Target, a mechanosensitive ion channel MscS C-terminal domain-containing protein from Flavobacteriaceae: MIVIPNAIINKEKVTNYDLDEKKICQWIEIGISYDSDIDLAKHIMREECEAHPTILDNRSYKDINNGVPLVLVRVINLGDSSVTIRAWAWALNYTSAFVMKCELNESIKKRFDKEGIEIPFPHRTLVFKKNQLNQLTKGDMSI

Starting design, a 78-residue minibinder: SEEELKRLAKKVMKDVREAVRQGVKNIEVYEFEDASGREYVIIVFEFDDSKEYHIMSKKLYKFVEKEVEKIVEEVKNQ

Modelled complex:
């Protein structure tokens, strides 16, 4: 998946064939390990989303008075290998939302790496069963 | 309507074929869903010094999907 910085959209051609140019709420979803600090992960996602220059404050007066945050962040699923966290990030149109999503994925990933929050990979790690590892170790040592 | 989608699909394919004629280096396709459940697709044409972003509904993309996938593979093999 290619990450596209916001600065590129100002220099590049954009064609929208059939989507309404209306504001949209873009999901930003990232899975983290069960051992990760959920509160810290939510905090980072909210900070990065709220600091993004494209973010749109779509709250009504009622929402603000009720304490609704600019960017809602929630754990939405406890999966087999990860806890899924979703941020609801408003943008003016589909193009802005796409670029924002790409940039936020990158900046959140970098902050997660810095802060020690693990994004689990579905993986290509070789896993040996105990018996299989013992067999391989004996064979290797005879060389 | 279906007629409108077919007309727009012809425009999408015209733009894709023009990118090929202009020497596009890479074509990538991304599929997304927004919070209201609307599905959309972005096709990215990568040229030496620039990029083009082509945004459409998933309904529209389905009309061109097979042709676009063939072209993506052809561009990869150049």
């Amino acid at each position: 998946m290619i990450v596209i910085p916001n600065a590129i959209i100002n220099k590049e051609k954009v064609t929208n064939y059939d989507l309404d140019e209306k504001k949209i709420c873009q999901w930003i979803e990232i899975g983290i390990s069960y051992d990760s600090d959920i509160d810290l992960a939510k905090h980072i996602m909210r900070e990065e989303c709220e600091a993004h220059p494209t973010i749109l404050d779509n709250r009504s007066y009622k929402d603000i008075n009720n304490g609704v945050p600019l960017v809602l962040v929630r754990v939405i699923n406890l999966g087999d290998s990860s806890v899924t966290i979703r941020a609801w990030a408003w943008a003016l149109n589909y193009t802005s939302a796409f670029v924002m999503k790409c940039e936020l994925n990158e900046s959140i990933k970098k902050r997660f790496d810095k802060e020690g929050i693990e994004i689990p990979f579905p993986h290509r790690t070789l896993v040996f069963k105990k018996n299989q590892l013992n067999q391989l170790t004996k064979g290797d040592m005879s060389i | 309507s279906e007629e409108e989608l077919k007309r727009l699909a012809k425009k999408v394919m015209k733009d894709v074929r023009e990118a090929v004629r202009q020497g596009v280096k890479n074509i990538e396709v991304y599929e997304f869903e927004d919070a209201s459940g609307r599905e959309y697709v972005i096709i990215v044409f990568e040229f030496d010094d620039s990029k083009e972003y082509h945004i459409m509904s998933k309904k529209l993309y389905k009309f061109v999907e097979k042709e676009v996938e063939k072209i993506v593979e052809e561009v990869k093999n150049q």

The site comprised a target strand (Glu12 to Asn16), the loop after it (Tyr17 to Lys23), the next strand (Ile24 to Trp27) and a helix bearing Tyr94, Phe98 and Lys101. The binder's third strand paired with target Lys13 to Tyr17, while its first two strands met the helix and the Ile24 strand. Every structure and every effect on binding described here was computed, not measured. Each design was built on the best design so far, and mutations were carried forward only where stated. Mutated positions always belong to the binder.

The first design combined Tyr53Met and Met56Tyr in the third strand. Tyr53 had paired with the backbone of target Lys13 and Thr15 and rested against Ile8, Glu12, Val14 and Phe98, while Met56 had touched target Tyr17. In the prediction, the pair seemed to hurt binding severely. The variant could not be placed reliably, so its contacts were unknown. Losing an aromatic ring between the target's strand and helix was a plausible cause, although neither mutation was tested alone.

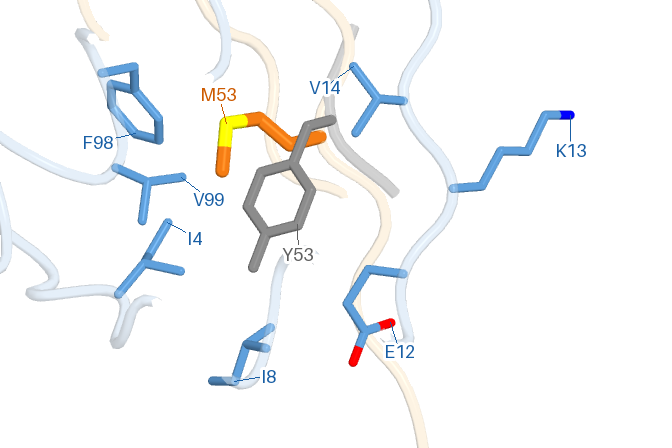
Tyr53Met, overlaid on the earlier pose near target Ile8, Val14 and Phe98, with the old side chain gray, the new one orange and target residues blue. Throughout, dashed lines are the polar contacts of just the one model drawn; the text follows the consensus of the predictions, so the two can differ.

Asp34Gly and Lys51Met altered the first and third strands. Asp34 had touched target Ile24 and hydrogen-bonded to Tyr94, and the Lys51 backbone had bonded to target Glu12 and Lys13. The likely effect, as modelled, was neither stronger nor weaker binding. Gly34 only grazed the target, whereas Met51 kept the strand pairing and reached target Ile9. A small loss and a small gain may have cancelled.

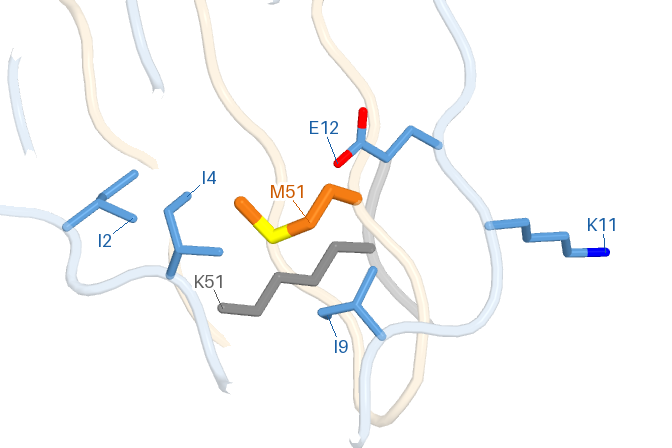
Lys51Met beside target Ile9, Lys11 and Glu12.

Leu8Ala shortened a first-helix residue that had brushed target Tyr17 and Asp18, and Glu52Leu replaced a third-strand residue lying against target Lys13. The variant was predicted to bind about as tightly as the best design so far. Ala8 remained peripheral and Leu52 still met target Lys13, suggesting that this contact did not require a negative charge.

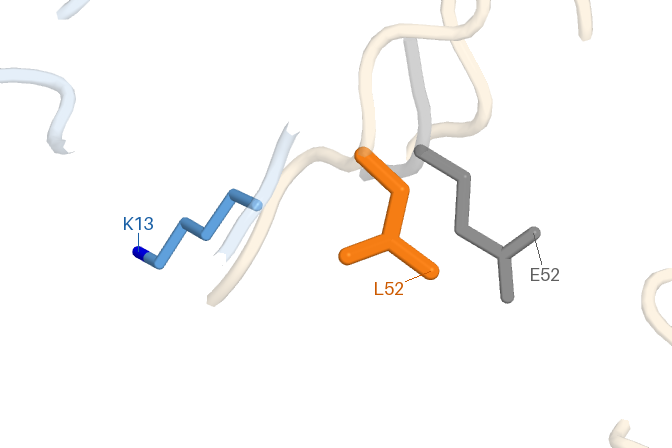
Glu52Leu beside target Lys13.

Tyr40Leu was paired with His54Tyr. In the second strand, Tyr40 had contacted target Leu19 and Tyr94 and hydrogen-bonded to Gln26; in the third, His54 had touched target Thr15 and hydrogen-bonded to Tyr17. The computation pointed to a probable loss in affinity. Both replacements preserved the packing but lost the hydrogen bonds. Leucine may have been a poor substitute for the longer, polar-tipped ring, though the pair left the cause uncertain.

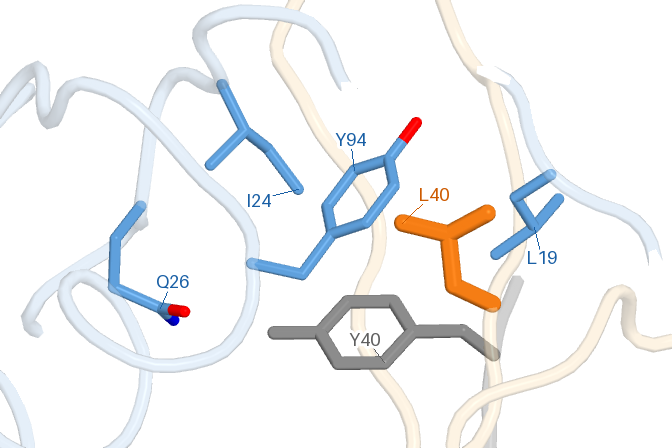
Tyr40Leu among target Leu19, Ile24, Gln26 and Tyr94.

Asp15His changed a first-helix residue hydrogen-bonded to target Tyr17, and Glu28Asp changed a first-strand residue with no lasting target contact. The pair seemed binding-neutral in the prediction. His15 retained the hydrogen bond and also leaned on the tyrosine, while Asp28 stayed out of the interface. Either polar side chain at position 15 apparently served.

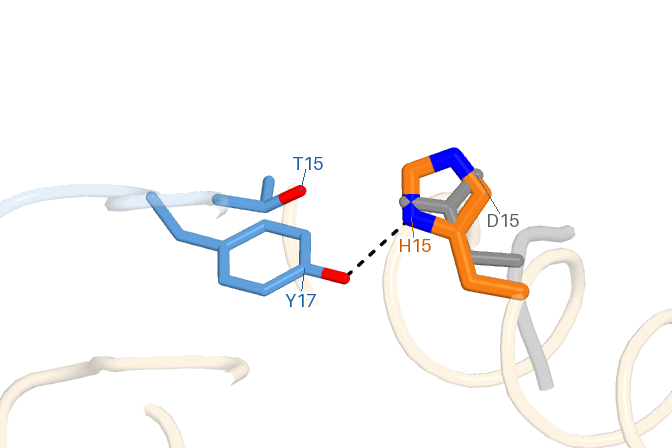
Asp15His near target Thr15 and Tyr17.

Glu52Ser and His54Leu replaced third-strand side chains that had lain against target Lys13 and against target Thr15 and Tyr17, respectively. The expected effect on binding was negligible. Ser52 still touched target Lys13, and Leu54 met target Tyr17 without a hydrogen bond. That bond was probably dispensable, although new packing of binder Ile55 against target Val14 and Asn16 may have compensated.

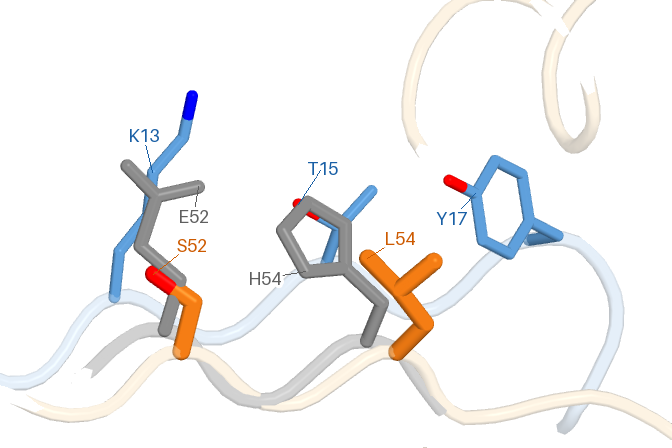
His54Leu and Glu52Ser opposite target Lys13, Thr15 and Tyr17.

Arg38Trp was combined with Ser50Gln. Arg38, in the second strand, had both packed and hydrogen-bonded with target Tyr94, while Ser50, in the third, had only skimmed target Glu12. The modelled complex was about as tight as that of the best design so far. Trp38 made glancing contact with target Lys22 and Tyr94, as did Gln50 with target Lys11. The arginine's hold on the tyrosine therefore appeared to matter little in this setting.

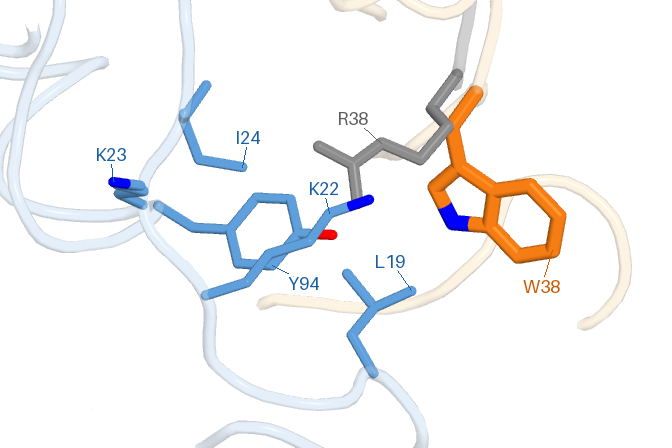
Arg38Trp near target Lys22, Ile24 and Tyr94.

Asp48Pro altered a loop residue outside the interface, and His54Phe replaced the histidine bonded to target Tyr17. The prediction was probably no real difference in affinity. Pro48 made no stable contact, and Phe54 covered target Thr15 and Tyr17 without the hydrogen bond. As with leucine, nonpolar packing seemed sufficient at position 54, which made Tyr40Leu the likelier cause of the earlier loss.

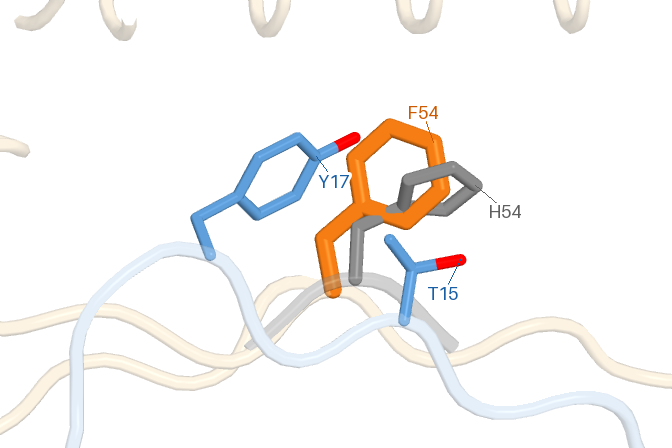
His54Phe against target Thr15 and Tyr17.

Ala35Glu was made alone. This first-strand alanine had paired with the backbone of target Cys25 and nestled against Cys25 and Trp27. In the prediction, the mutation seemed to help binding greatly, and it was carried forward. Glu35 exchanged those contacts for a salt bridge to target Lys22, which binder Asp34 also engaged. Binder Tyr30 and Val44 reached target Phe98, although Tyr40 lost its bond to target Gln26. An acidic group plausibly suited the edge of this lysine-bearing loop, but the added helix packing may also have contributed.

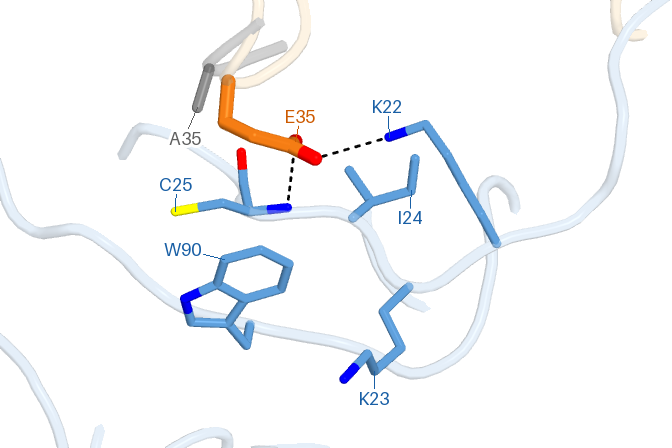
Ala35Glu near target Lys22, Ile24 and Cys25, with the old binder overlaid on the new pose.

Val29Tyr enlarged a first-strand residue with no regular partner, and Glu35Trp replaced the glutamate bridged to target Lys22. The likely effect, as computed, was much weaker binding. The binder shifted, placing Tyr29 against target Leu133 and Trp35 against target Cys25 and Trp27. The salt bridges to target Lys22 disappeared, and binder Tyr30 and Val44 left target Phe98. This reversal was consistent with a preference for glutamate over nonpolar residues at position 35, though Tyr29 could have shared responsibility.

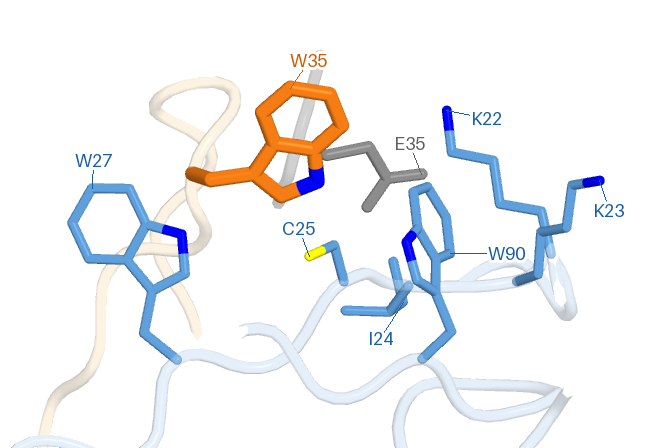
Glu35Trp near target Lys22, Cys25 and Trp27.

Ala19Leu, at a first-helix position away from the target, accompanied Asp34Ala, which removed a carboxylate bridged to target Lys22. The variant was predicted to bind more tightly than the best design so far, and both mutations were kept. In a shifted pose, Ala34 sat against target Ile24, binder Glu33 engaged target Gln26 and Trp27, and binder Phe32 reached target Cys102. Glu35 lost its salt bridge, so that pairing was apparently not essential. A small nonpolar residue may have let the first strand settle against the target, although an indirect effect of Leu19, still out of contact, could not be excluded.

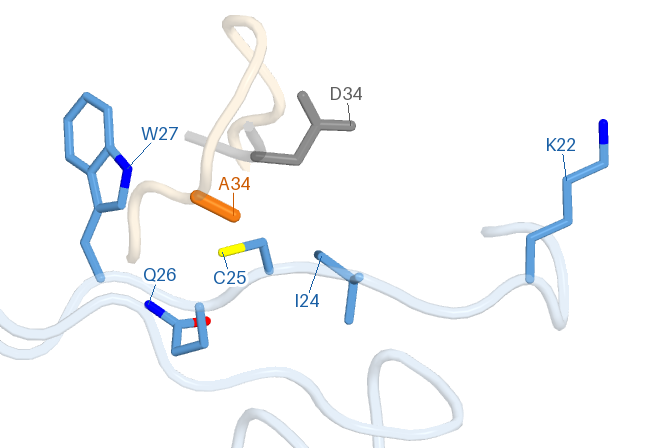
Asp34Ala near target Lys22, Ile24, Gln26 and Trp27.

Phe32Arg and Arg38Glu changed the first and second strands. Phe32 had contacted target Phe98, Lys101 and Cys102, while Arg38 had touched target Ile24 and bonded to the Lys23 backbone. The computation indicated a probable large loss in affinity. Arg32 lay close to the positive charge of target Lys101, and binder Glu33 and Glu35 lost their backbone bonds to the target. Glu38 formed a salt bridge to target Lys22 and a hydrogen bond to Tyr94, so repulsion and lost packing at position 32 were the more plausible causes.

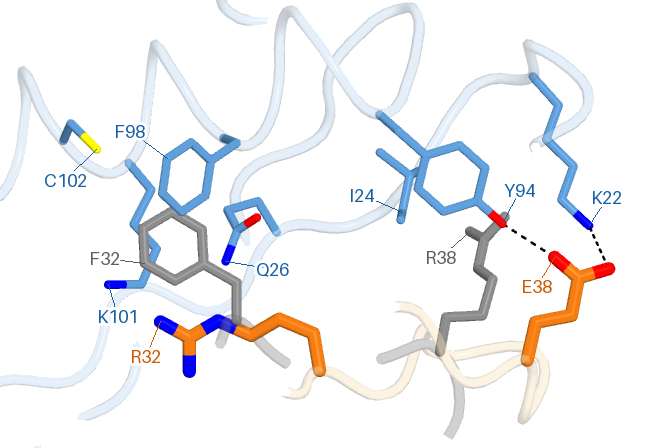
Arg38Glu and Phe32Arg near target Lys22, Tyr94, Phe98 and Lys101.

Glu33Phe was combined with Glu52Lys. Glu33 had rested on target Trp27 and bonded through its backbone to Gln26, and Glu52 had lain along target Lys13. As modelled, the pair seemed to hurt binding badly. Phe33 still touched target Trp27 but lost the backbone bond, Lys52 nearly parted from target Lys13, and binder Arg38 released target Lys23 and Ile24. The bulky ring may have displaced the first strand, or the neighboring lysines may have repelled each other.

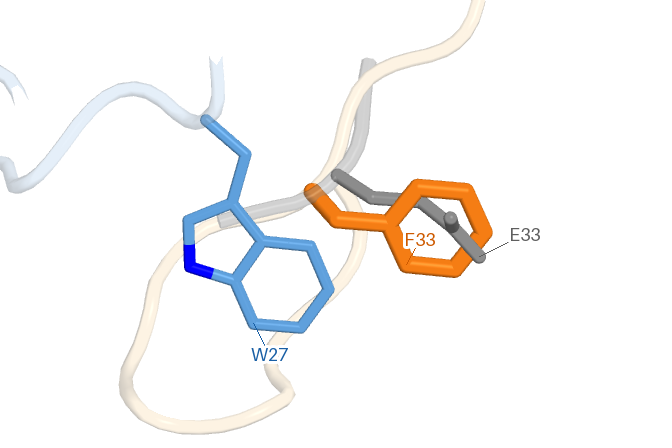
Glu33Phe beside target Trp27.

Val24Ala trimmed a binder loop residue outside the interface, and Phe32Asn replaced the ring lying against target Phe98, Lys101 and Cys102. The expected effect was stronger binding, and both mutations were retained. Asn32 still touched target Phe98 and now hydrogen-bonded to Lys101, while Ala24 remained out of contact. Binder Glu35, Val44 and Tyr53 gained packing with target Trp88, Phe98 and Thr95, respectively, although some packing against target Leu19 and Gln26 was lost. A neutral amide plausibly complemented the lysine better than phenylalanine or arginine had, but its contribution was not isolated.

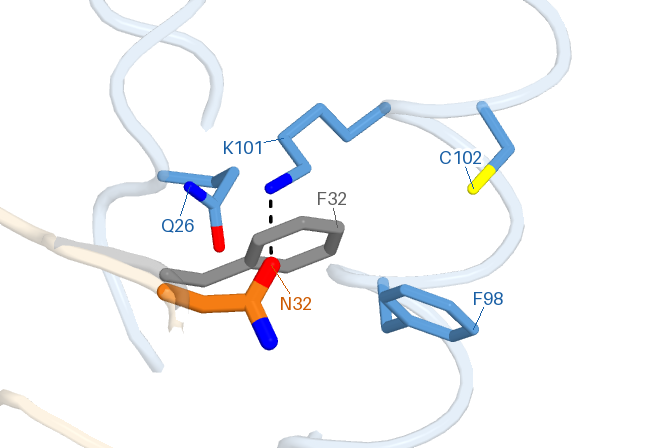
Phe32Asn among target Gln26, Phe98, Lys101 and Cys102.

Glu33Ile changed the residue engaging target Gln26 and Trp27, and Val44Trp enlarged a second-strand residue touching target Phe98. The modelled complex was far less tight than that of the best design so far. Ile33 preserved the glutamate's contacts, but Trp44 found no stable partner, and binder Tyr53 and Ile55 lost part of their contact with the target helix. Tryptophan was perhaps too large for this position, although a need for glutamate at position 33 would also fit both substitutions tried there.

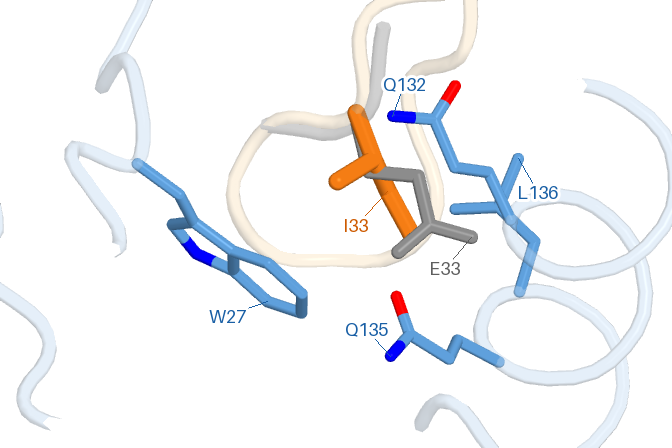
Glu33Ile near target Trp27, Gln132, Gln135 and Leu136, with the old binder overlaid on the new pose.

Tyr40Gln, made alone, replaced the ring that had lain against target Ile24 and Tyr94 and hydrogen-bonded to Gln26. The prediction was a probable large drop in affinity. Gln40 retained only the contact with target Tyr94. Binder Glu33 and Glu35 also lost hydrogen bonds to target Gln26 and Trp27, respectively. Together with the leucine variant, this suggested that the tyrosine's size and shape were needed to span the target's strand and helix.

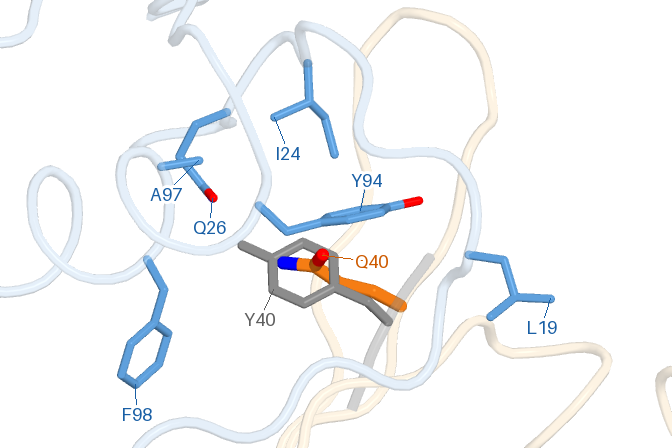
Tyr40Gln among target Ile24, Gln26, Tyr94 and Phe98.

Ala34Asp restored the starting residue where alanine had touched target Ile24, and Asp48Glu lengthened a loop residue with no target partner. The likely effect, as computed, was weaker binding. Glu48 stayed clear of the target. Asp34 and Glu35 regained salt bridges to target Lys22, but Glu33 left target Gln26 and Trp27, and Glu35 lost its backbone pairing with target Cys25. Mirroring the Asp34Ala design, this implied that close strand contact was worth more than the salt bridges.

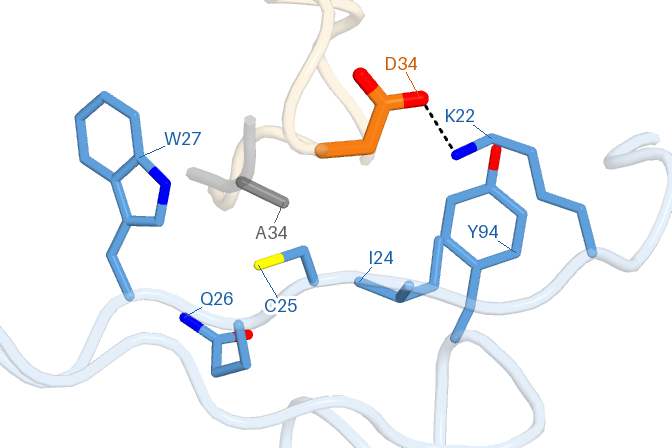
Ala34Asp near target Lys22, Ile24, Cys25 and Trp27.

Ser57Phe replaced a loop serine that had touched target Leu19 and hydrogen-bonded to Asp18 through both backbone and side chain. The variant was predicted to bind less tightly than the best design so far. Phe57 kept the backbone bond and contacted target Asp18, Leu19 and Tyr94, while binder Val44 and Tyr53 lost touch with target Phe98 and Val99, respectively. The extra nonpolar surface apparently did not repay the missing hydroxyl and the disturbed helix packing.

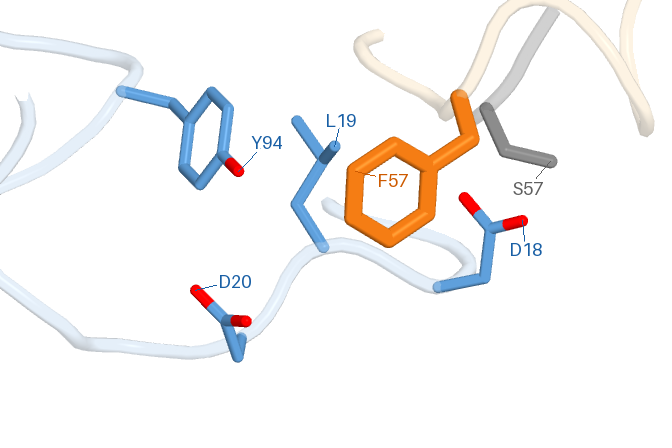
Ser57Phe near target Asp18, Leu19, Asp20 and Tyr94.

The best design overall carried Ala19Leu, Val24Ala, Phe32Asn, Asp34Ala and Ala35Glu. Its interface was modelled with confidence, and it was predicted to bind far better than the starting design.

Final sequence: SEEELKRLAKKVMKDVRELVRQGAKNIEVYENEAESGREYVIIVFEFDDSKEYHIMSKKLYKFVEKEVEKIVEEVKNQ

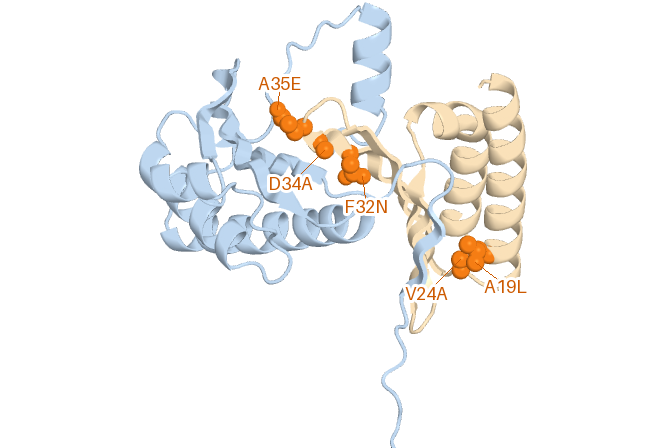
The final complex, with the target pale blue, the binder pale orange and side chains that differ from the start as orange spheres.

Taken together, the predictions favored a binder whose third strand paired with target Lys13 to Tyr17, with aromatic Tyr53 and nonpolar Ile55 reaching the target helix. They also favored tyrosine at position 40, between target Ile24, Gln26 and Tyr94, and a small hydrogen-bonding serine at position 57, beside target Asp18. In the first strand, the clearest preference was for glutamate at position 35, which in the final complex paired with the backbone of target Cys25 and hydrogen-bonded to Trp27 and Trp88. Paired mutations gave less direct support for alanine at 34 against target Ile24, glutamate at 33 against target Trp27, a neutral amide at 32 facing target Lys101, and compact valine at 44 against target Phe98. Binder positions 15 and 54 tolerated substitution, and position 52 accepted uncharged residues. The predictions disfavored designs that placed positive charge beside target Lys101 or Lys13, removed the binder's tyrosine at 40 or 53, or introduced bulky aromatic residues at 33, 35, 44 or 57.